Interviewer: The starting design is a nanobody against a Bsp6I family type II restriction endonuclease from Mycoplasmatota, with residues numbered sequentially along each chain.

Target: MQTSSFRRRKRRCNLKRWKKIQIKGTSNFNTDLTSFGPRSEFDILEFLRLDIDEDKFYCYRIDIDDLKKIMVNEKESFHAKHSTGQRPRFSIIKKIIIPKDCKEYAIIDLNTGEVIKS

Starting nanobody: EVQLVESGGGLVQAGESLRLSCAASGSISSVIVMGWYRQPPGKQREGVAAIFFATHARYAESVKGRFAISKANAKNTVYLQMNSLRPEDTAVYYCKVSDLGGNYWGQGTQVTVSS

Structure prediction before any mutation:
């Protein structure tokens, strides 16, 4: 009888809890160097990956629990740096998007303003 | 569903300024794009300015340097500051909001710029 994931998802939707969103974006598709404030509080990272050739944003959501586990260098996780007052600074593209084959949840055409759900 | 309330249109002389407002309300889960489109007399509707995730703005070439789009996060309200207005800016201006649930349009507000 395991519906705990369904119950947690259903409770979040049904409770209409406000999630705190941190937005970060890039100026190009293949590289970034994304920085986070020390001990900043957020639940979801919205990551906007700009493809300047297509003039589109590829949009990704990364849960804070998943972000906490990412090794920002050989010795330190995001959580370790962030929770102790340091500023994690690393590539979301190279450390998360590419290695985990993350799929965008939406693509935004910057010329038309259209939002295409994936 | 999303409800849009536009205001700020009117009749002005060339060179003057107007500020359009569009307040989005209702069941907004996540607003991705807010923007302004316009339909000049006898012409097709065209994009004017859009703001993406309340941070990135894009402008039609004809309005760059004269118009500025901004967003008040606390109200889900987007503004279009229109400076140095010209007769060719005469149009019905429409607010548009997009999220994952769809695209929503306002009813439009008339802007008329006399020479």
């Amino acid at each position: 009888m395991q519906t705990s994931s369904f119950r947690r998802r259903k409770r979040r939707c049904n409770l209409k809890r406000w999630k705190k969103i941190q937005i970060k974006g890039t100026s190009n598709f293949n590289t970034d160097l994304t920085s986070f404030g020390p001990r900043s509080e957020f639940d979801i990272l919205e990551f906007l990956r700009l493809d300047i050739d297509e003039d589109k944003f590829y949009c990704y959501r990364i849960d804070i629990d998943d972000l906490k586990k990412i090794m920002v260098n050989e010795k330190e996780s995001f959580h370790a740096k962030h929770s102790t007052g340091q500023r994690p600074r690393f590539s979301i593209i190279k450390k998360i998007i590419i290695p985990k084959d993350c799929k965008e949840y939406a693509i935004i055409d910057l010329n038309t303003g259209e939002v295409i759900k994936s | 569903e999303v409800q849009l309330v536009e205001s700020g249109g009117g009749l002005v002389q060339a060179g003057e300024s107007l500020r359009l407002s569009c307040a989005a309300s209702g069941s907004i889960s996540s607003v991705i794009v807010m923007g302004w489109y316009r339909q000049p007399p006898g012409k097709q509707r065209e994009g004017v300015a859009a703001i993406f995730f309340a941070t990135h703005a894009r402008y039609a070439e004809s309005v760059k340097g004269r118009f500025a789009i901004s967003k008040a996060n606390a109200k889900n309200t987007v503004y279009l500051q229109m400076n140095s207005l010209r007769p060719e800016d005469t149009a019905v201006y429409y607010c548009k909001v997009s999220d994952l649930g769809g695209n929503y349009w306002g009813q439009g507000t008339q802007v008329t710029v006399s020479s």

How does it sit?

Designer: Every structure and binding outcome here is computed, and none is measured. The nanobody lies mainly against the target's strands. In CDR1, Ile32 rests on target Ile108 and Val115. In CDR2, Phe52 covers target Ile108, Leu110 and Gly113, while Phe53 sits among target Ile23, Leu48, Cys59 and Ile108. Binder His56 meets target Phe57, and binder Arg58 forms a salt bridge with target Asp55. Framework Tyr37 hydrogen-bonds to the backbone of target Thr112, and Leu100 in CDR3 leans on target Tyr105 and Lys117.

Interviewer: Is asparagine in place of Ser98 worth having in the binder?

Designer: Probably not; binding is predicted to fall. This CDR3 serine only grazes target Gly113 and Val115, and the variant has no reliable pose. The longer amide may not fit so close to the target.

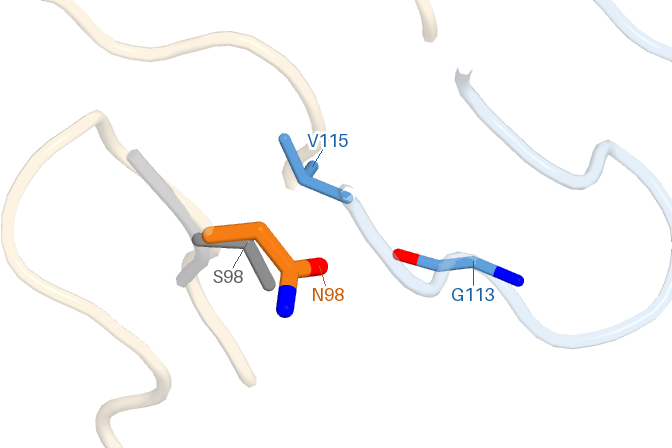
Asparagine (orange) in place of Ser98 (gray), overlaid on the earlier pose, with target Gly113 and Val115 in blue. Each close-up shows one of several predicted models, with close polar atoms joined by dashes; a bond that most other predictions lack is treated as absent in the text.

Interviewer: Does glycine in place of Phe53 strengthen or weaken the complex?

Designer: It weakens it, in the prediction. Glycine removes the ring that lies against target Ile23, Leu48, Cys59 and Ile108, and the binder's placement becomes uncertain. That hydrophobic patch probably needs covering.

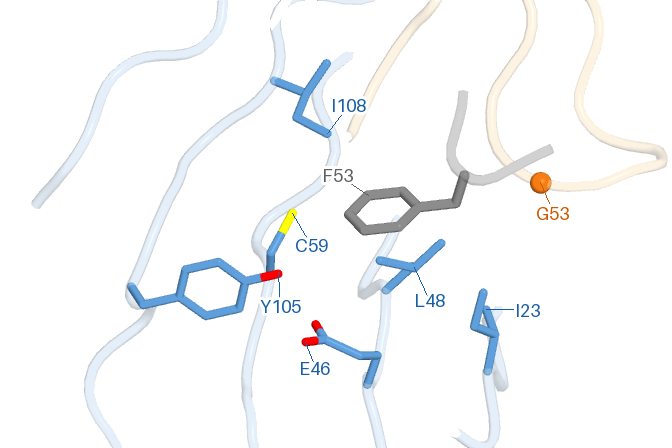
Glycine in place of Phe53, overlaid on the earlier pose near target Ile23, Leu48, Cys59 and Ile108.

Interviewer: Tell me whether alanine in place of Ser30 leaves binding better or worse than the running best.

Designer: Neither; predicted binding is about equal. This CDR1 serine has no stable contact, and alanine merely brushes target Arg61. The serine stays.

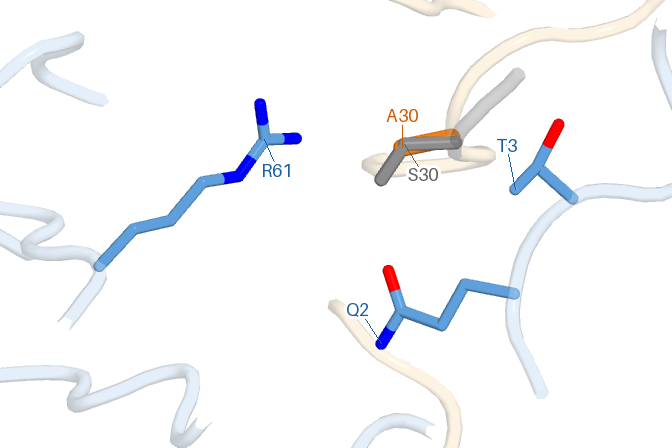
Alanine in place of Ser30, shown in the new pose with target Gln2, Thr3 and Arg61.

Interviewer: How does arginine in place of Val33 alter recognition of the target?

Designer: Predicted recognition worsens. Val33, in CDR1, lightly touches target Ile108, Gly113 and Val115. No dependable pose emerges with arginine, whose length and charge may suit this largely nonpolar spot poorly.

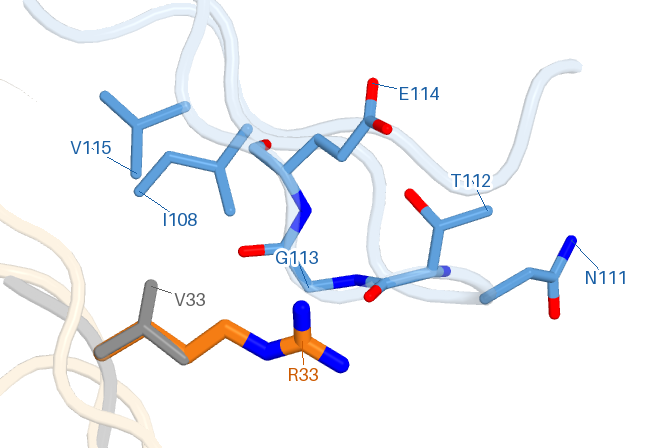
Arginine in place of Val33, overlaid on the earlier pose near target Ile108, Gly113 and Val115.

Interviewer: How does the variant with leucine in place of Arg58 compare with the running best in affinity?

Designer: It is predicted to fall short. Arginine pairs with target Asp55 and rests against target Leu110. Leucine cannot make that salt bridge, which is a plausible cause, though its own contacts are unresolved.

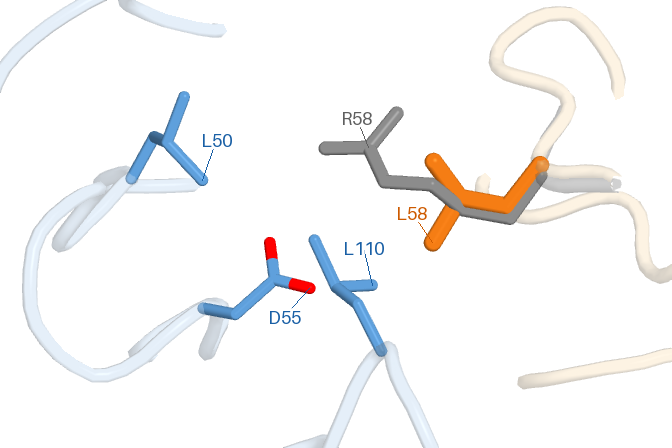
Leucine in place of Arg58, overlaid on the earlier pose near target Leu50, Asp55 and Leu110.

Interviewer: What about tryptophan in place of Phe53? Is it worth it?

Designer: Probably not; weaker binding is expected. The variant cannot be placed with confidence. Tryptophan is still aromatic, but may be too bulky for the space phenylalanine occupies by target Leu48 and Cys59.

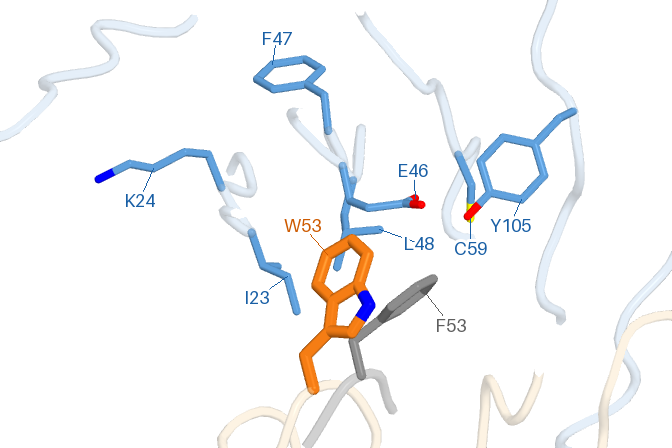
Tryptophan in place of Phe53, overlaid on the earlier pose near target Ile23, Glu46, Leu48 and Cys59.

Interviewer: Does leucine in place of Ala57 make the complex stronger or weaker?

Designer: Stronger, as modelled, and this variant replaces the starting design as the running best. Neither side chain at this CDR2 position holds a target contact. Elsewhere, binder Ser98 gains a hydrogen bond to the backbone of target Gly113, while binder Phe53 loses touch with target Ile23. The effect may be indirect; the contacts do not clearly explain it.

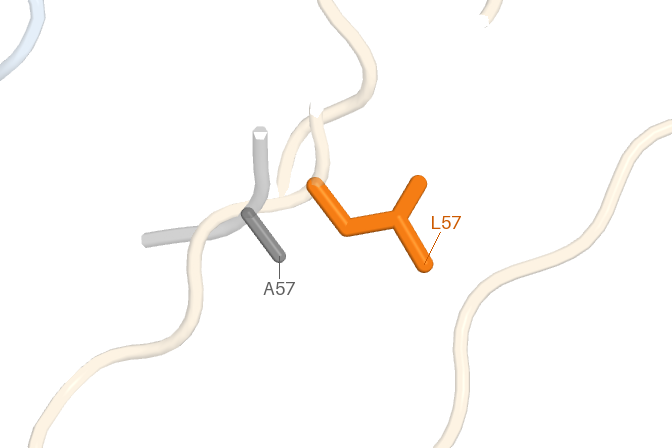
Leucine in place of Ala57, with no target residue close enough to draw.

Interviewer: Is binding better or worse with valine in place of Phe52?

Designer: It is predicted to be far worse. In the running best, the ring lies across target Ile108 and Leu110, and with valine no convincing pose remains. Valine is hydrophobic too, but probably too short to cover that surface.

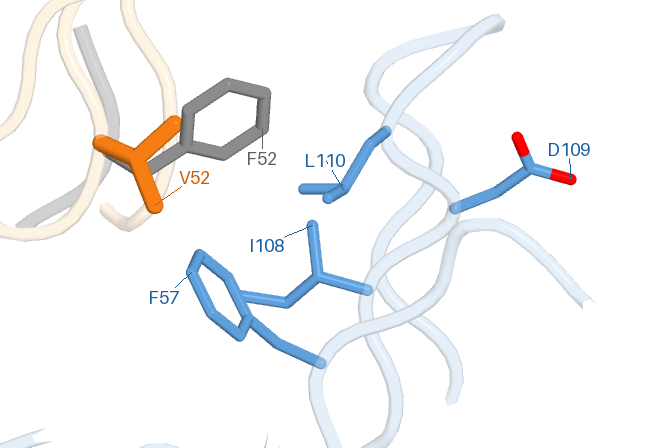
Valine in place of Phe52, overlaid on the earlier pose near target Phe57, Ile108 and Leu110.

Interviewer: What does arginine in place of Ile32 do to recognition?

Designer: Computed recognition is essentially unchanged. Arginine keeps the packing against target Ile108 and Val115, adding a salt bridge to target Glu46 and a hydrogen bond to target Tyr105. Binder Phe53 also trades a contact with target Glu46 for one with Ile23. But the new positive charge sits near target Arg61, and repulsion may offset the gains. The mutation is not kept.

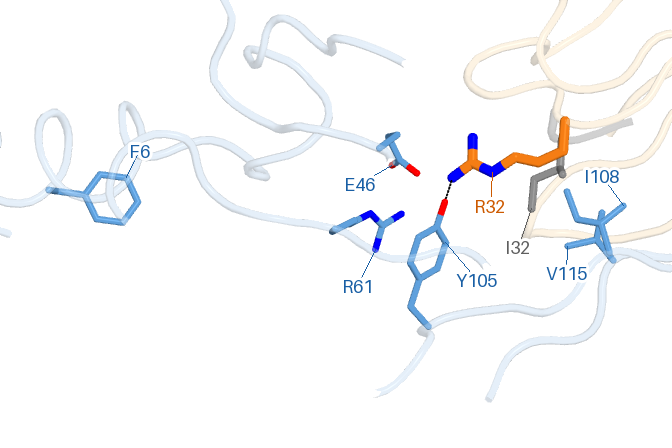
Arginine in place of Ile32, with target Glu46, Arg61, Tyr105, Ile108 and Val115.

Interviewer: How does affinity with tyrosine in place of Val33 compare with the running best?

Designer: It falls far short in the prediction. Valine now nestles against target Gly113, whereas tyrosine gives no trustworthy pose. Taken with the arginine variant here, that suggests little room for a large side chain.

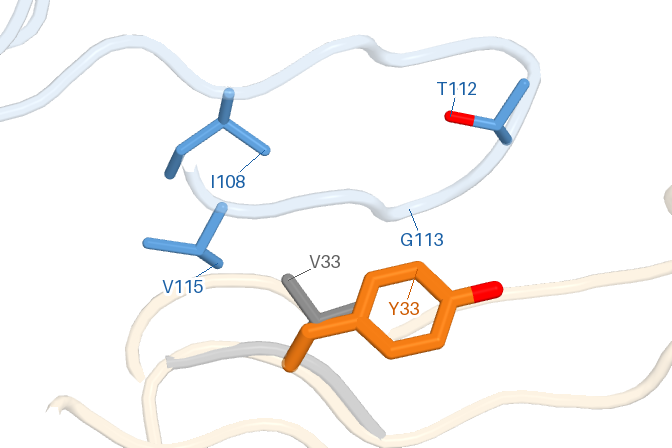
Tyrosine in place of Val33, overlaid on the earlier pose near target Ile108, Thr112, Gly113 and Val115.

Interviewer: Would leucine in place of Ile32 be worthwhile?

Designer: Probably, yes. A gain in binding is predicted, and Leu32 joins Leu57 in the running best. Leucine touches the same target residues, Ile108 and Val115, while neighbouring binder Val33 gains packing against Ile108. Moving the side chain's branch point may let both residues settle more snugly.

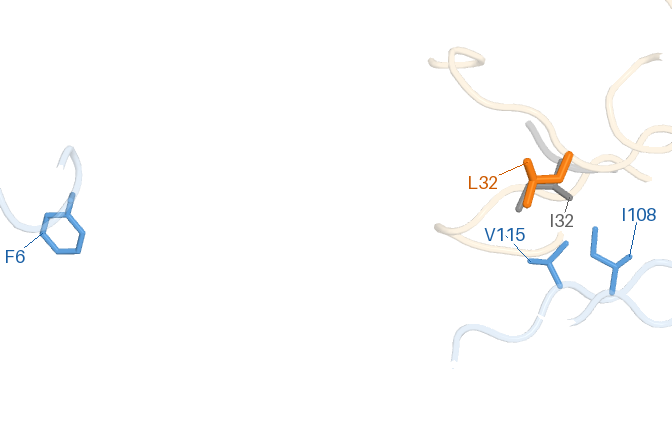
Leucine in place of Ile32, with target Phe6, Ile108 and Val115.

Interviewer: Does leucine in place of Phe53 strengthen or weaken the complex?

Designer: It is expected to weaken it. Phenylalanine in the running best reaches target Ile23, Leu48, Cys59 and Ile108. Leucine retains only Ile23 and Leu48, so it seems to underfill the patch.

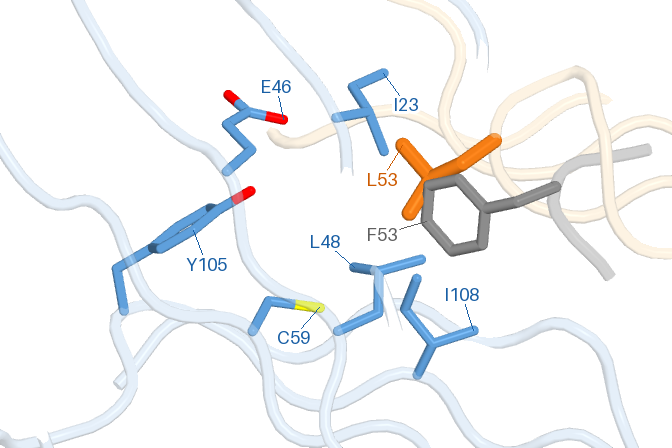
Leucine in place of Phe53, with target Ile23, Leu48, Cys59 and Ile108.

Interviewer: Tell me whether isoleucine in place of Phe53 binds better or worse than the running best.

Designer: Far worse, by prediction. The ring's contacts with that same patch give way to an uncertain pose. Isoleucine lacks the ring's reach, and branching near the backbone may make it a more awkward fit than leucine.

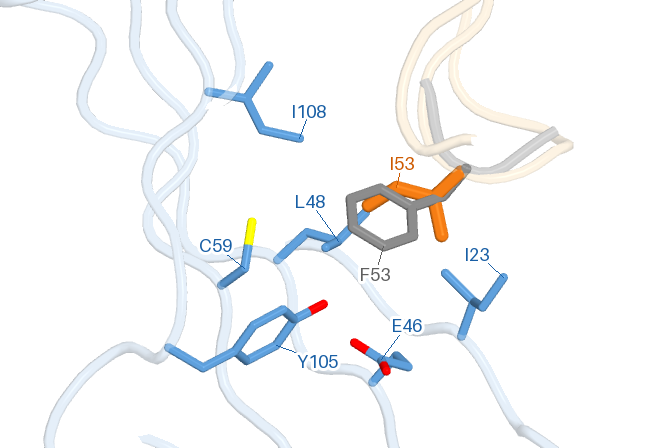
Isoleucine in place of Phe53, overlaid on the earlier pose near target Ile23, Leu48, Cys59 and Ile108.

Interviewer: How does tyrosine in place of Phe53 change recognition?

Designer: Modelled recognition worsens. Tyrosine keeps target Ile23, Leu48 and Ile108, loses Cys59, touches Glu46, and hydrogen-bonds to Glu46 and Tyr105. Those bonds may not repay the cost of stripping water from the polar groups. Phe53 stays.

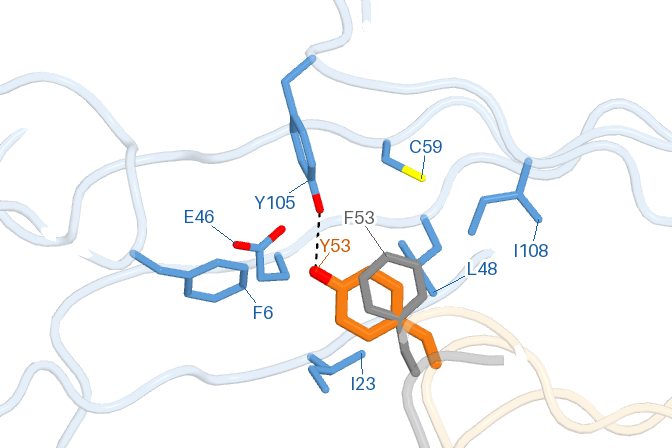
Tyrosine in place of Phe53, with target Glu46, Leu48, Cys59 and Tyr105.

Interviewer: I would like to know how phenylalanine in place of His56 compares with the running best in affinity.

Designer: It is predicted to outperform it by a wide margin, and is carried forward with Leu32 and Leu57. Histidine at this CDR2 position meets only target Phe57. Phenylalanine keeps that contact and adds target Ile23 and Leu48, probably because a nonpolar ring suits this hydrophobic surface better.

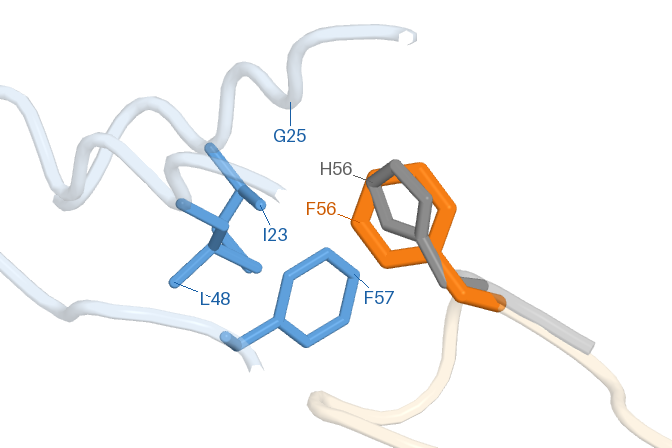
Phenylalanine in place of His56, with target Ile23, Gly25, Leu48 and Phe57.

Interviewer: Is serine in place of Ala54 worth it?

Designer: Not for binding; no real change is expected. Neither residue at this CDR2 position keeps in contact with the target, so the hydroxyl appears to have no partner there. Alanine remains.

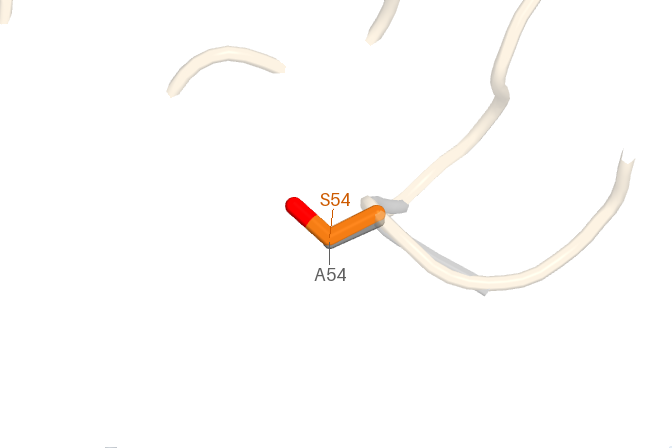
Serine in place of Ala54, with no target residue near enough to show.

Interviewer: Does aspartate in place of Ser30 strengthen or weaken the complex?

Designer: Neither, according to the prediction. Serine has no lasting contact, while aspartate lies against target Arg7 and forms a salt bridge with it. Competition from water may leave that pair worth little. The running best is unchanged.

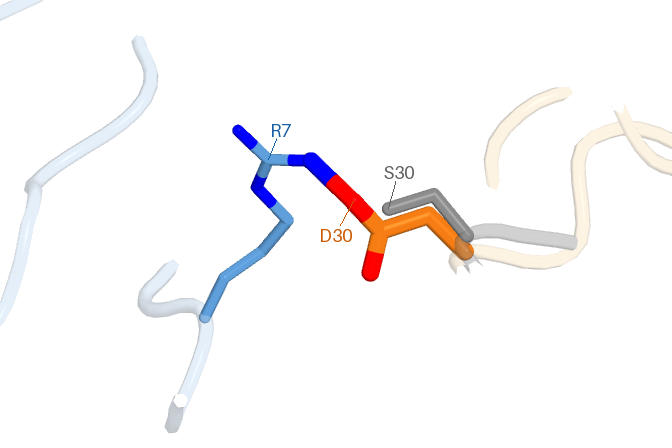
Aspartate in place of Ser30, shown in the new pose with target Arg7.

Interviewer: Does phenylalanine in place of Leu100 leave binding better or worse?

Designer: Predicted binding is far worse, so leucine stays. The ring preserves leucine's contacts with target Tyr105 and Lys117 and reaches target Arg61, and its backbone hydrogen-bonds to Lys117. These contacts do not explain the drop.

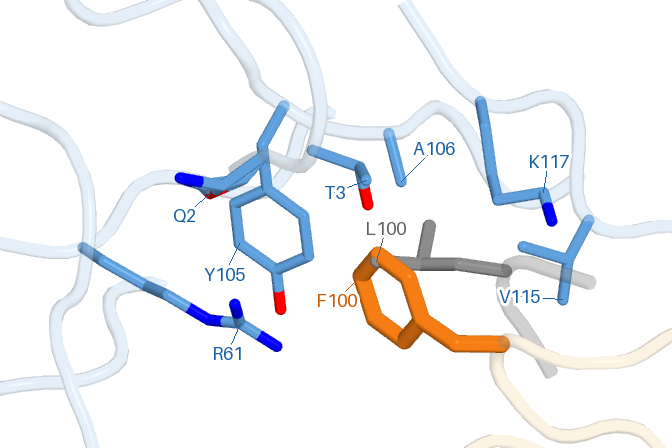
Phenylalanine in place of Leu100, with target Arg61, Tyr105 and Lys117.

Interviewer: Which design is best overall?

Designer: The one with leucine in place of Ile32, phenylalanine in place of His56 and leucine in place of Ala57. It is predicted to bind far better than the start, with moderate confidence in the modelled interface.

Its sequence is: EVQLVESGGGLVQAGESLRLSCAASGSISSVLVMGWYRQPPGKQREGVAAIFFATFLRYAESVKGRFAISKANAKNTVYLQMNSLRPEDTAVYYCKVSDLGGNYWGQGTQVTVSS

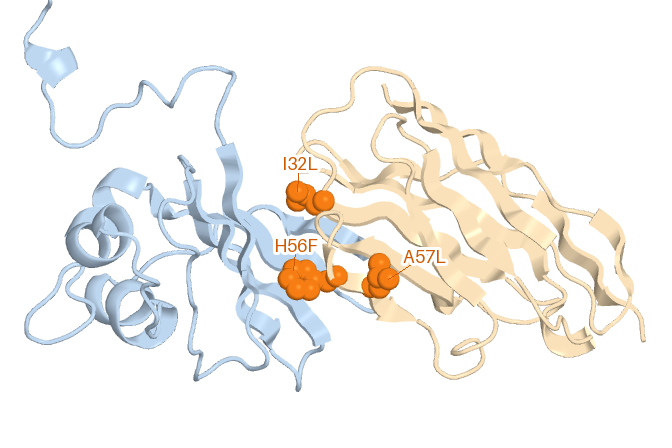
The whole final complex, with the target pale blue, the binder pale orange and side chains that differ from the start as orange spheres.

Interviewer: What does this target want from a binder?

Designer: The predictions favor closely fitted hydrophobic side chains over target Ile23, Leu48, Phe57, Ile108 and Val115. On the binder, that means phenylalanines at 52, 53 and 56, leucine at 32 and a compact valine at 33. Leucine at binder position 57 also helps, without a steady contact of its own.

Around that core, they favor binder Arg58 paired with target Asp55, and binder Leu100 against target Tyr105 and Lys117. Binder Tyr37, Lys96, Ser98 and Asn103 hydrogen-bond to the target backbone along the stretch from Thr112 to Val115, though of these only Ser98 is tested by a variant.

They argue against shrinking binder Phe52, making Phe53 smaller, larger or more polar, putting large residues at 33, and using leucine at 58, asparagine at 98 or phenylalanine at 100. New salt bridges from positions 30 and 32 bring no predicted gain, so the predictions favor refining the nonpolar fit over adding charge.